The nanobody covers a surface of mixed character, where hydrophobic side chains lie among charged and polar ones across helices, a short loop and a strand running into the C-terminal tail. This surface belongs to a CRP-like cAMP-binding protein from Bacteroidales, and the sequence may represent just one domain. Every structure here is predicted, and every verdict on binding is drawn from those predictions rather than from measurement.

Target sequence: MKLKKESPAGQQGQEDHHKDKRIRLQKQALFAFFIDNHSTTYHAAEATGITRPNCTRLIRQLEDDGLIERTHQGICPISKENKVWYFKVKGGR

Starting nanobody: QVQLQESGGGLVQAGGSLRLSCAASGTISSINFVGWYRQAPGKERELVAGINRSGITGYADSVKSRFTISRDNAKNTVYLQMNSLKPEDTAVYYCAAFSSGYSYIEYWGQGTQVTVSS

Co-folded model of the target and the binder:
Amino acid sequence: MKLKKESPAGQQGQEDHHKDKRIRLQKQALFAFFIDNHSTTYHAAEATGITRPNCTRLIRQLEDDGLIERTHQGICPISKENKVWYFKVKGGR
Amino acid sequence: QVQLQESGGGLVQAGGSLRLSCAASGTISSINFVGWYRQAPGKERELVAGINRSGITGYADSVKSRFTISRDNAKNTVYLQMNSLKPEDTAVYYCAAFSSGYSYIEYWGQGTQVTVSS
């Protein structure tokens, strides 16, 4: 059984450390998703559990870092919206 | 220019382990991402593991938990530790390095054969 631990708010410096670690783990999860999937940001968000706004921002960072690349627009398999960008890992298929 | 040299391939029985090395030389300060790719006979090349400059790693589902990518910055070398090897892991393994995300320059090693016998 997991007990909930109530903790007062951390200091600003500690929040920045935790935010950096969280961002690193989320980028790793998204990168791992795109190693196996040529797909959309919405599909990545659903698969990883990262919120859609954070997923969009982190995928842009992965693109800027040269880890993934956008390829074409199409219908998203999750949202069913048209003209949504697809991404894949660089050097992959 | 960047040059990549793979090593560590060979023949191993199923369940065994190998560690591949990818030694980089040249103007490596521009490298943002290094990946291990594999290509089995008659199949397309696929990315199995990657690591970026910040240390972010990722793995294909087919190798997750069995393979570990790591980097030794002092030796400019990226490793792929492959444990619990299966016959379907048989392939030529390639190391590839990619420049920053604002320009696309890719460098590939020559490949090293990994053969896993049952």

Residues are numbered sequentially along each chain, not by an antibody scheme, and substitutions are always in the nanobody. Its CDR1 initially meets the target's Phe31, Asp65 and Leu67, while CDR2 reaches Leu67 and the helical residues Arg24, Lys27 and Gln28. CDR3 lies against the target's Lys90 and Gly91, and the framework adds contacts with Ile35, Asp36 and Val89 through Gly91. Each mutant is built on and compared with the working design, the best so far, beginning with this sequence.

Asn32 to Ser and Phe33 to Glu in CDR1, with Gly101 to Tyr in CDR3, give a far poorer predicted binder. Asn32 hydrogen-bonds to the backbone of the target's Asp65, Phe33 rests against its Phe31 and Leu67, and Gly101 has no stable partner. The mutant cannot be placed reliably, but a carboxylate on that hydrophobic patch is a plausible liability.

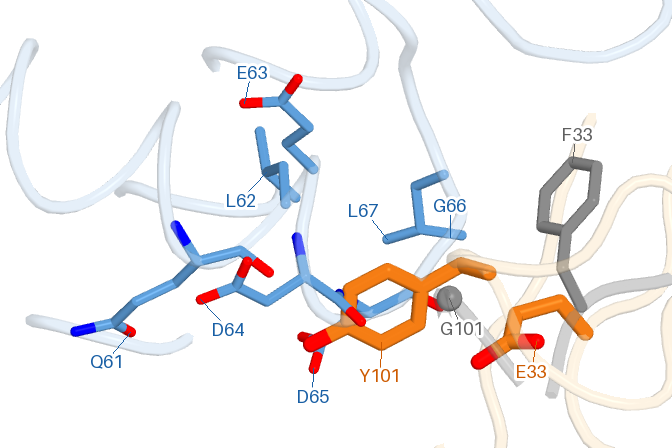
Phe33 to Glu and Gly101 to Tyr, overlaid on the earlier pose near the target's Asp65 and Leu67, with old side chains gray, new ones orange and target residues blue. In every panel, a dashed line is a polar contact in that particular model; some don't hold up in repeat predictions, and the text doesn't count them.

A mutant carrying Ile56 to Leu in CDR2 and Phe98 to Thr in CDR3 scores below the working design. Ile56 lies along the target's Lys27 and Gln28, and Phe98 covers its Gly91. The new pose is uncertain; either the altered branching or the lost ring could be responsible.

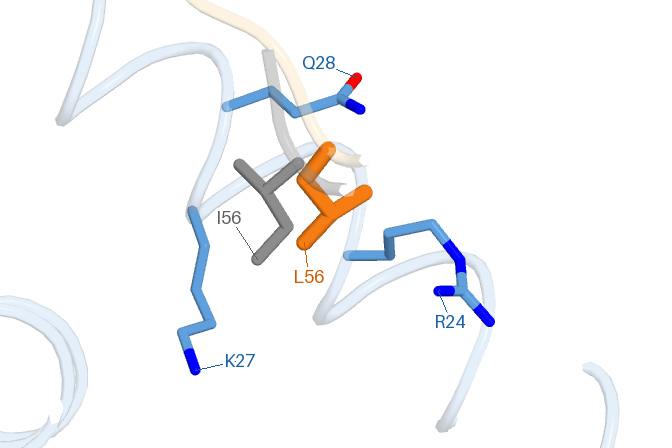
Ile56 to Leu, overlaid on the earlier pose beside the target's Arg24, Lys27 and Gln28.

With Ile56 to Val and Gly58 to Tyr, both in CDR2, the design scores far below its parent. Valine offers less surface to the target's Lys27 and Gln28, while tyrosine adds a ring where glycine only grazes its Phe31 and Ile35. Crowding is possible, though no dependable pose confirms it.

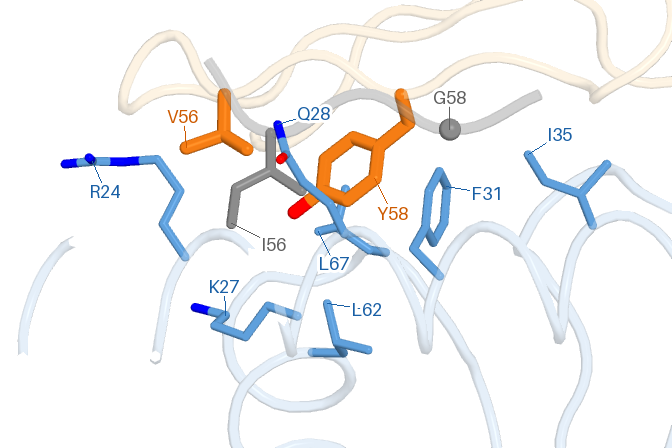
Ile56 to Val and Gly58 to Tyr near the target's Lys27, Gln28, Phe31 and Ile35.

Ile56 to Phe alone makes a poorer predicted binder. An aromatic ring could in principle lie along the target's Lys27 and Gln28 as isoleucine does, but the placement becomes uncertain and the contacts leave the loss unexplained.

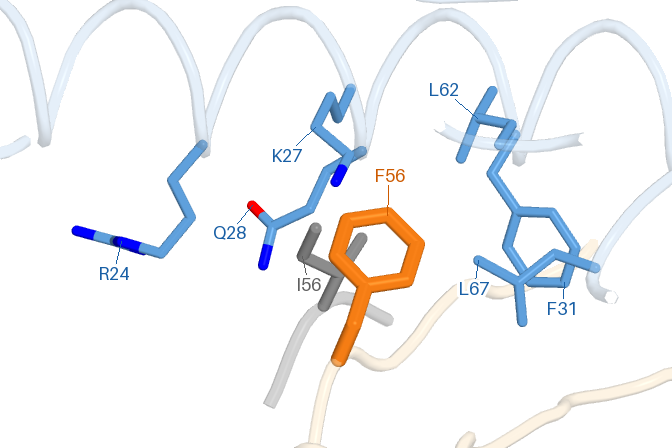
Ile56 to Phe beside the target's Lys27, Gln28 and Phe31.

Three CDR2 substitutions, Gly55 to Leu, Gly58 to Met and Tyr59 to Ser, produce a much poorer predicted binder. The original residues only brush the target helix between Gln28 and Asp36, and the mutant finds no convincing orientation. Glycine permits backbone angles that other residues resist, so the loop's shape may suffer.

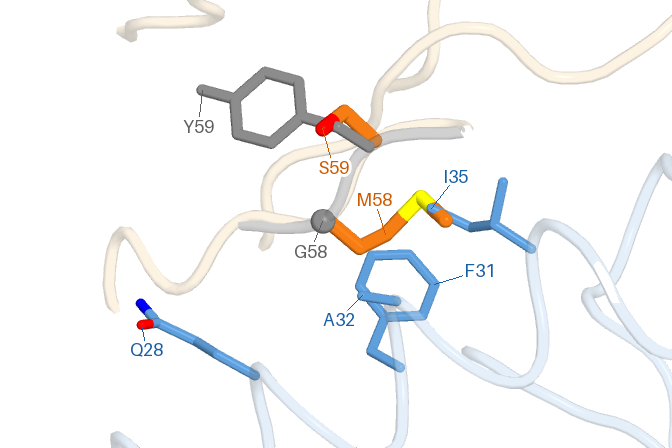
Gly58 to Met and Tyr59 to Ser, overlaid on the earlier pose by the target's Phe31, Ala32 and Ile35.

Tyr102 to Met in CDR3 scores about level with the working design, which is retained. Neither side chain engages the target consistently, which probably explains the indifference.

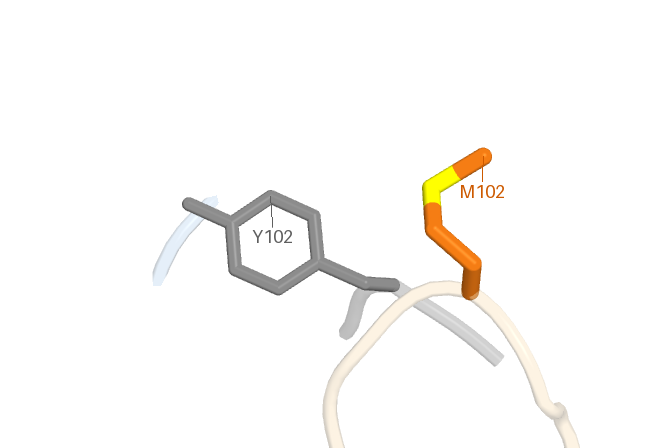
Tyr102 to Met, with the old binder overlaid on the new pose and no target residue near enough to draw.

Combining Gly58 to Leu, Tyr59 to Met and Gly101 to Ala yields a far poorer predicted binder. Its position on the target is unresolved. Once again the nanobody gains bulk next to the target's Phe31 and Ile35 and loses the neighbouring tyrosine, although these effects cannot be separated from the CDR3 change.

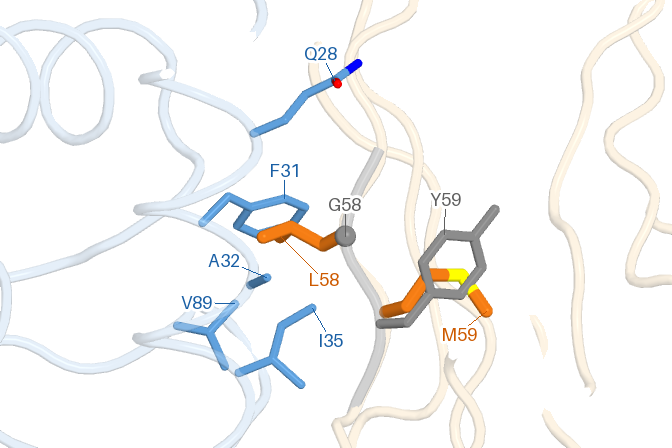
Gly58 to Leu and Tyr59 to Met, overlaid on the earlier pose near the target's Phe31, Ala32 and Ile35.

The mutant with Phe33 to Pro, Ser54 to Arg and Tyr59 to Asn scores below the working design. Proline removes the ring from the target's Phe31 and Leu67 and constrains CDR1. Arginine brings positive charge to a CDR2 position whose backbone hydrogen-bonds to the target's Arg24. These changes, or the lost tyrosine, could underlie the ill-defined pose.

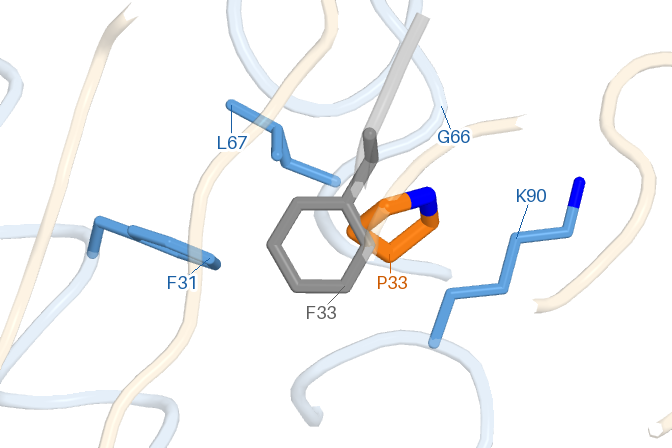
Phe33 to Pro beside the target's Phe31, Leu67 and Lys90.

On its own, Gly101 to Asn is a poorer predicted binder. The glycine has no persistent target contact, yet replacing it leaves the complex uncertain. Contacts do not account for this; CDR3 may need flexibility here.

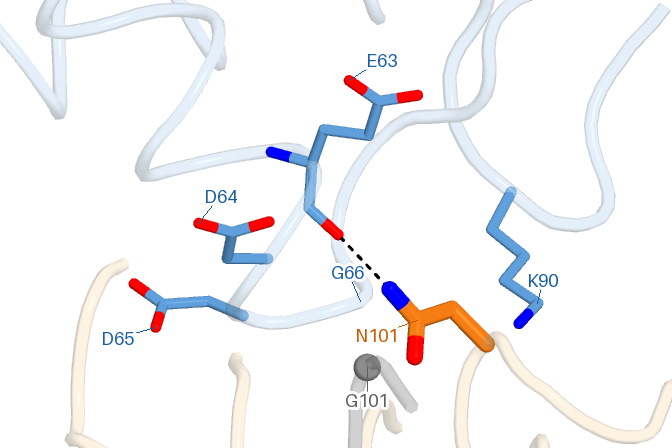
Gly101 to Asn near the target's Asp64, Asp65 and Lys90.

Phe33 to Leu gives a better predicted binder and becomes the working design. Leucine keeps the contact with the target's Leu67 and exchanges its Phe31 for Lys90. Elsewhere, the nanobody's Leu47 now meets the target's Phe31, and both Ile56 and the Gly55 backbone reach its Arg24, the latter by a hydrogen bond. A smaller, still hydrophobic side chain may let the surfaces settle together more closely.

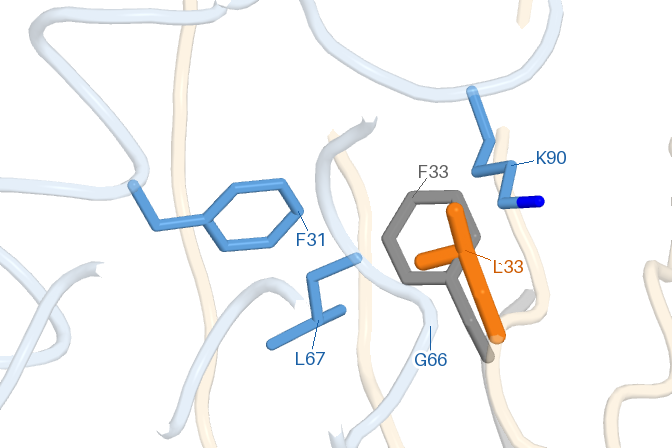
Phe33 to Leu among the target's Phe31, Leu67 and Lys90.

Gly58 to Met with Phe98 to Trp scores far below this new working design. Phe98 now lies against the target's Lys90 and Gly91, and Gly58 still skims its Phe31 and Ile35. Both substitutions add volume that may not fit, but the model gives no trustworthy placement.

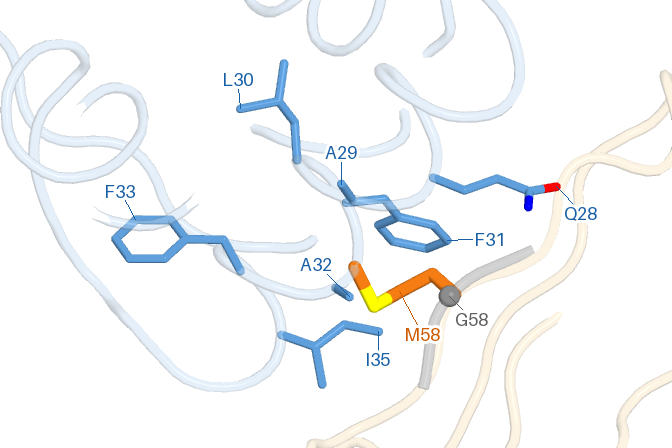
Gly58 to Met, overlaid on the earlier pose beside the target's Phe31, Ala32 and Ile35.

Tyr59 to Met, now made alone, is a much poorer predicted binder. Tyrosine makes only marginal contact with the target's Ala32, Ile35 and Asp36, seemingly too little to explain why the pose dissolves. Its ring may instead support the nanobody's own structure.

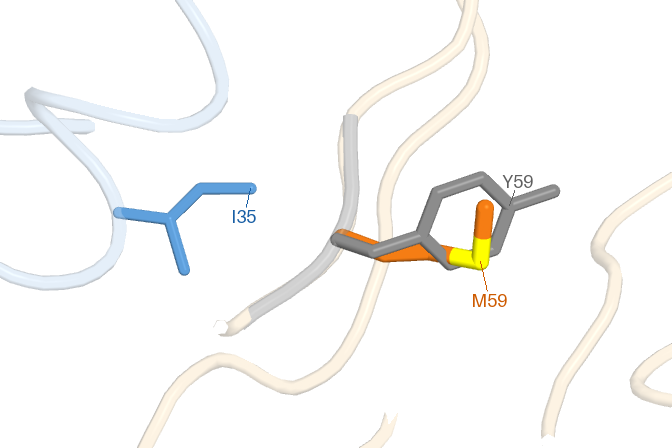
Tyr59 to Met, overlaid on the earlier pose next to the target's Ile35.

Leu33 to Gly, together with Gly50 to Phe and Asn52 to Arg in CDR2, scores far below the working design. Glycine abandons the leucine's contacts with the target's Leu67 and Lys90, phenylalanine adds bulk near its Phe31, and arginine puts a long, charged chain where Asn52 meets Leu67. With no reliable pose, blame cannot be apportioned.

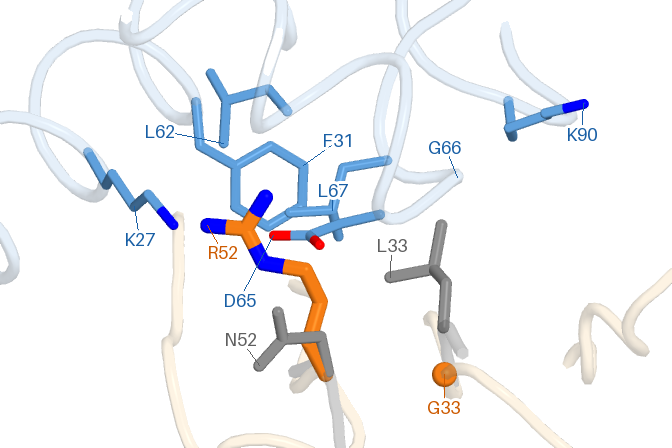
Leu33 to Gly and Asn52 to Arg, overlaid on the earlier pose around the target's Phe31, Leu67 and Lys90.

A far poorer predicted binder results from Leu33 to Ile and Gly50 to Met. Isoleucine branches nearer the backbone and may sit differently against the target's Leu67 and Lys90, while methionine lengthens a residue that scarcely reaches its Phe31. The modelled complex is too uncertain to distinguish them.

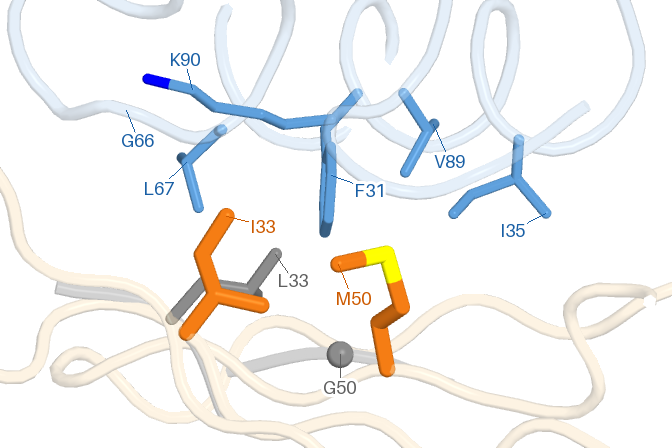
Leu33 to Ile and Gly50 to Met near the target's Phe31, Ile35, Leu67 and Lys90.

Gly50 to Gln by itself also scores far below the working design. A polar side chain replaces a glycine that just brushes the target's Phe31, and no firm pose emerges. Glutamine appears not to be accommodated among these particular neighbours, for reasons the contacts do not reveal.

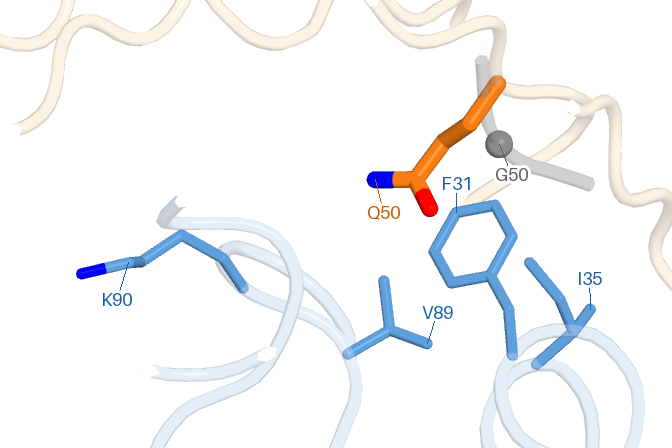
Gly50 to Gln beside the target's Phe31, Ile35, Val89 and Lys90.

Ser54 to Asp in CDR2 and Tyr104 to Gly in CDR3 make a better predicted binder, and both enter the working design. Position 54 keeps its backbone hydrogen bond to the target's Arg24, whose positive charge may suit aspartate, although the target's like-charged Asp65 is also close. Gly104 gives up the tyrosine's contact with the target's Lys90, while Leu33 gains contact with its Phe31. Neither substitution can be credited separately.

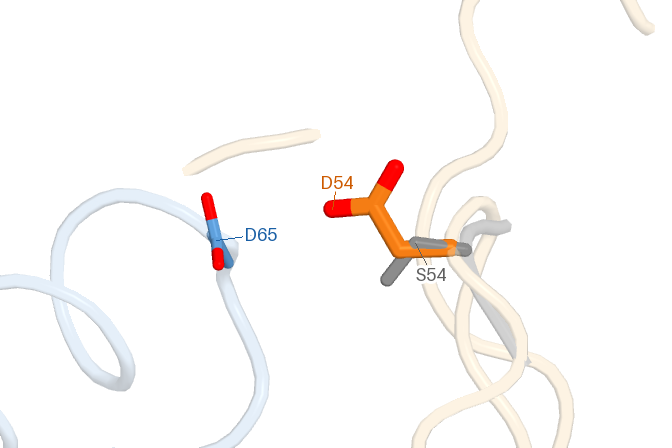
Ser54 to Asp near the target's Asp65.

Gly50 to Gln, Asn52 to Ser and Ile56 to Phe together score far above the working design, and all are kept. Gln50 lies against the target's Phe31, Ile35 and Val89 and hydrogen-bonds to the backbone of Lys90. Ser52 preserves the contact with the target's Leu67, and Phe56 adds Phe31 to its neighbours Arg24, Lys27 and Gln28. The nanobody's Tyr37 shifts its hydrogen bond from the target's Lys90 backbone to that of Gly91, while Leu47 leaves the target's Val89 and Gly55 loses its bond to Arg24.

Gln50 and Phe56 were each unfavourable alone in earlier designs, so their value evidently depends on context. The smaller Ser52 may make room, or the substitutions already adopted may help; no mutant isolates the cause.

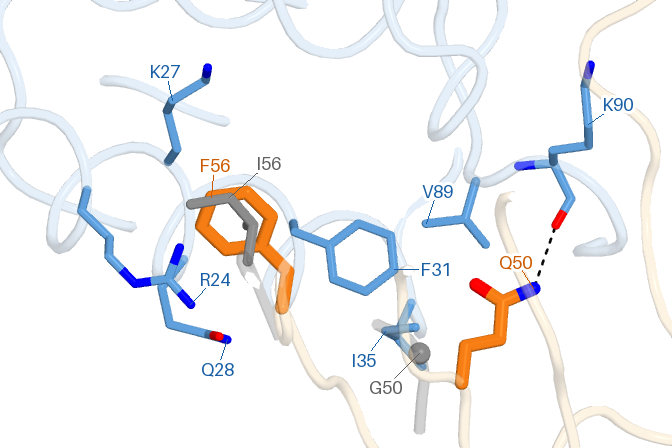
Gly50 to Gln and Ile56 to Phe among the target's Lys27, Gln28, Phe31, Ile35, Val89 and Lys90.

This design, carrying Leu33, Gln50, Ser52, Asp54, Phe56 and Gly104, is the best overall. It is a far better predicted binder than the start, with a confidently modelled interface.

Final nanobody: QVQLQESGGGLVQAGGSLRLSCAASGTISSINLVGWYRQAPGKERELVAQISRDGFTGYADSVKSRFTISRDNAKNTVYLQMNSLKPEDTAVYYCAAFSSGYSGIEYWGQGTQVTVSS

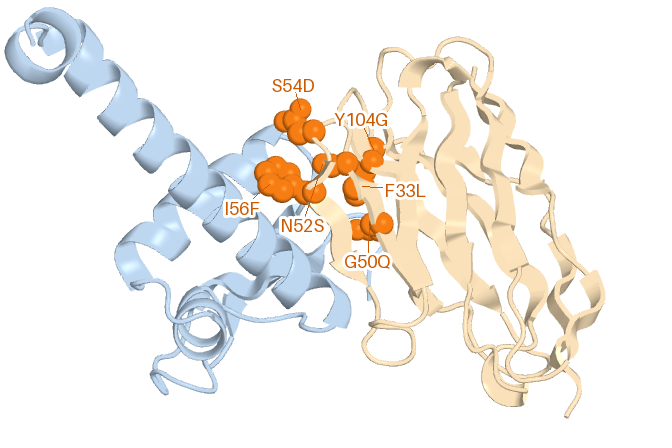
The final complex, with the target pale blue, the nanobody pale orange and side chains that differ from the start as orange spheres.

The predictions favor a binder that surrounds the target's Phe31 and covers its Ile35, Leu67 and Val89. They prefer leucine at nanobody position 33 and, as a set, glutamine at 50 to reach the target backbone, a small residue at 52 and an aromatic ring at 56. Leu47 and Phe98 extend this nonpolar cover. Around it, the nanobody's Asn32 and Tyr37 hydrogen-bond to the target backbone, Glu44 forms a salt bridge with the target's Arg93, and the backbones of positions 45, 54, 57 and 61 bond to its Arg93, Arg24, Gln28 and Asp36, respectively.

The predictions argue against replacing the nanobody's Tyr59 or Gly101, despite their slight or absent contacts. Enlarging Gly58, or putting charge, proline or glycine at 33, also appears unwise, though these were tested only alongside other substitutions. Position 102 tolerates methionine, and the ring at 104 can be given up, at least with Asp54. Above all, the models favor fitting the CDR2 side chains as a group and caution against introducing Gln50 or Phe56 in isolation.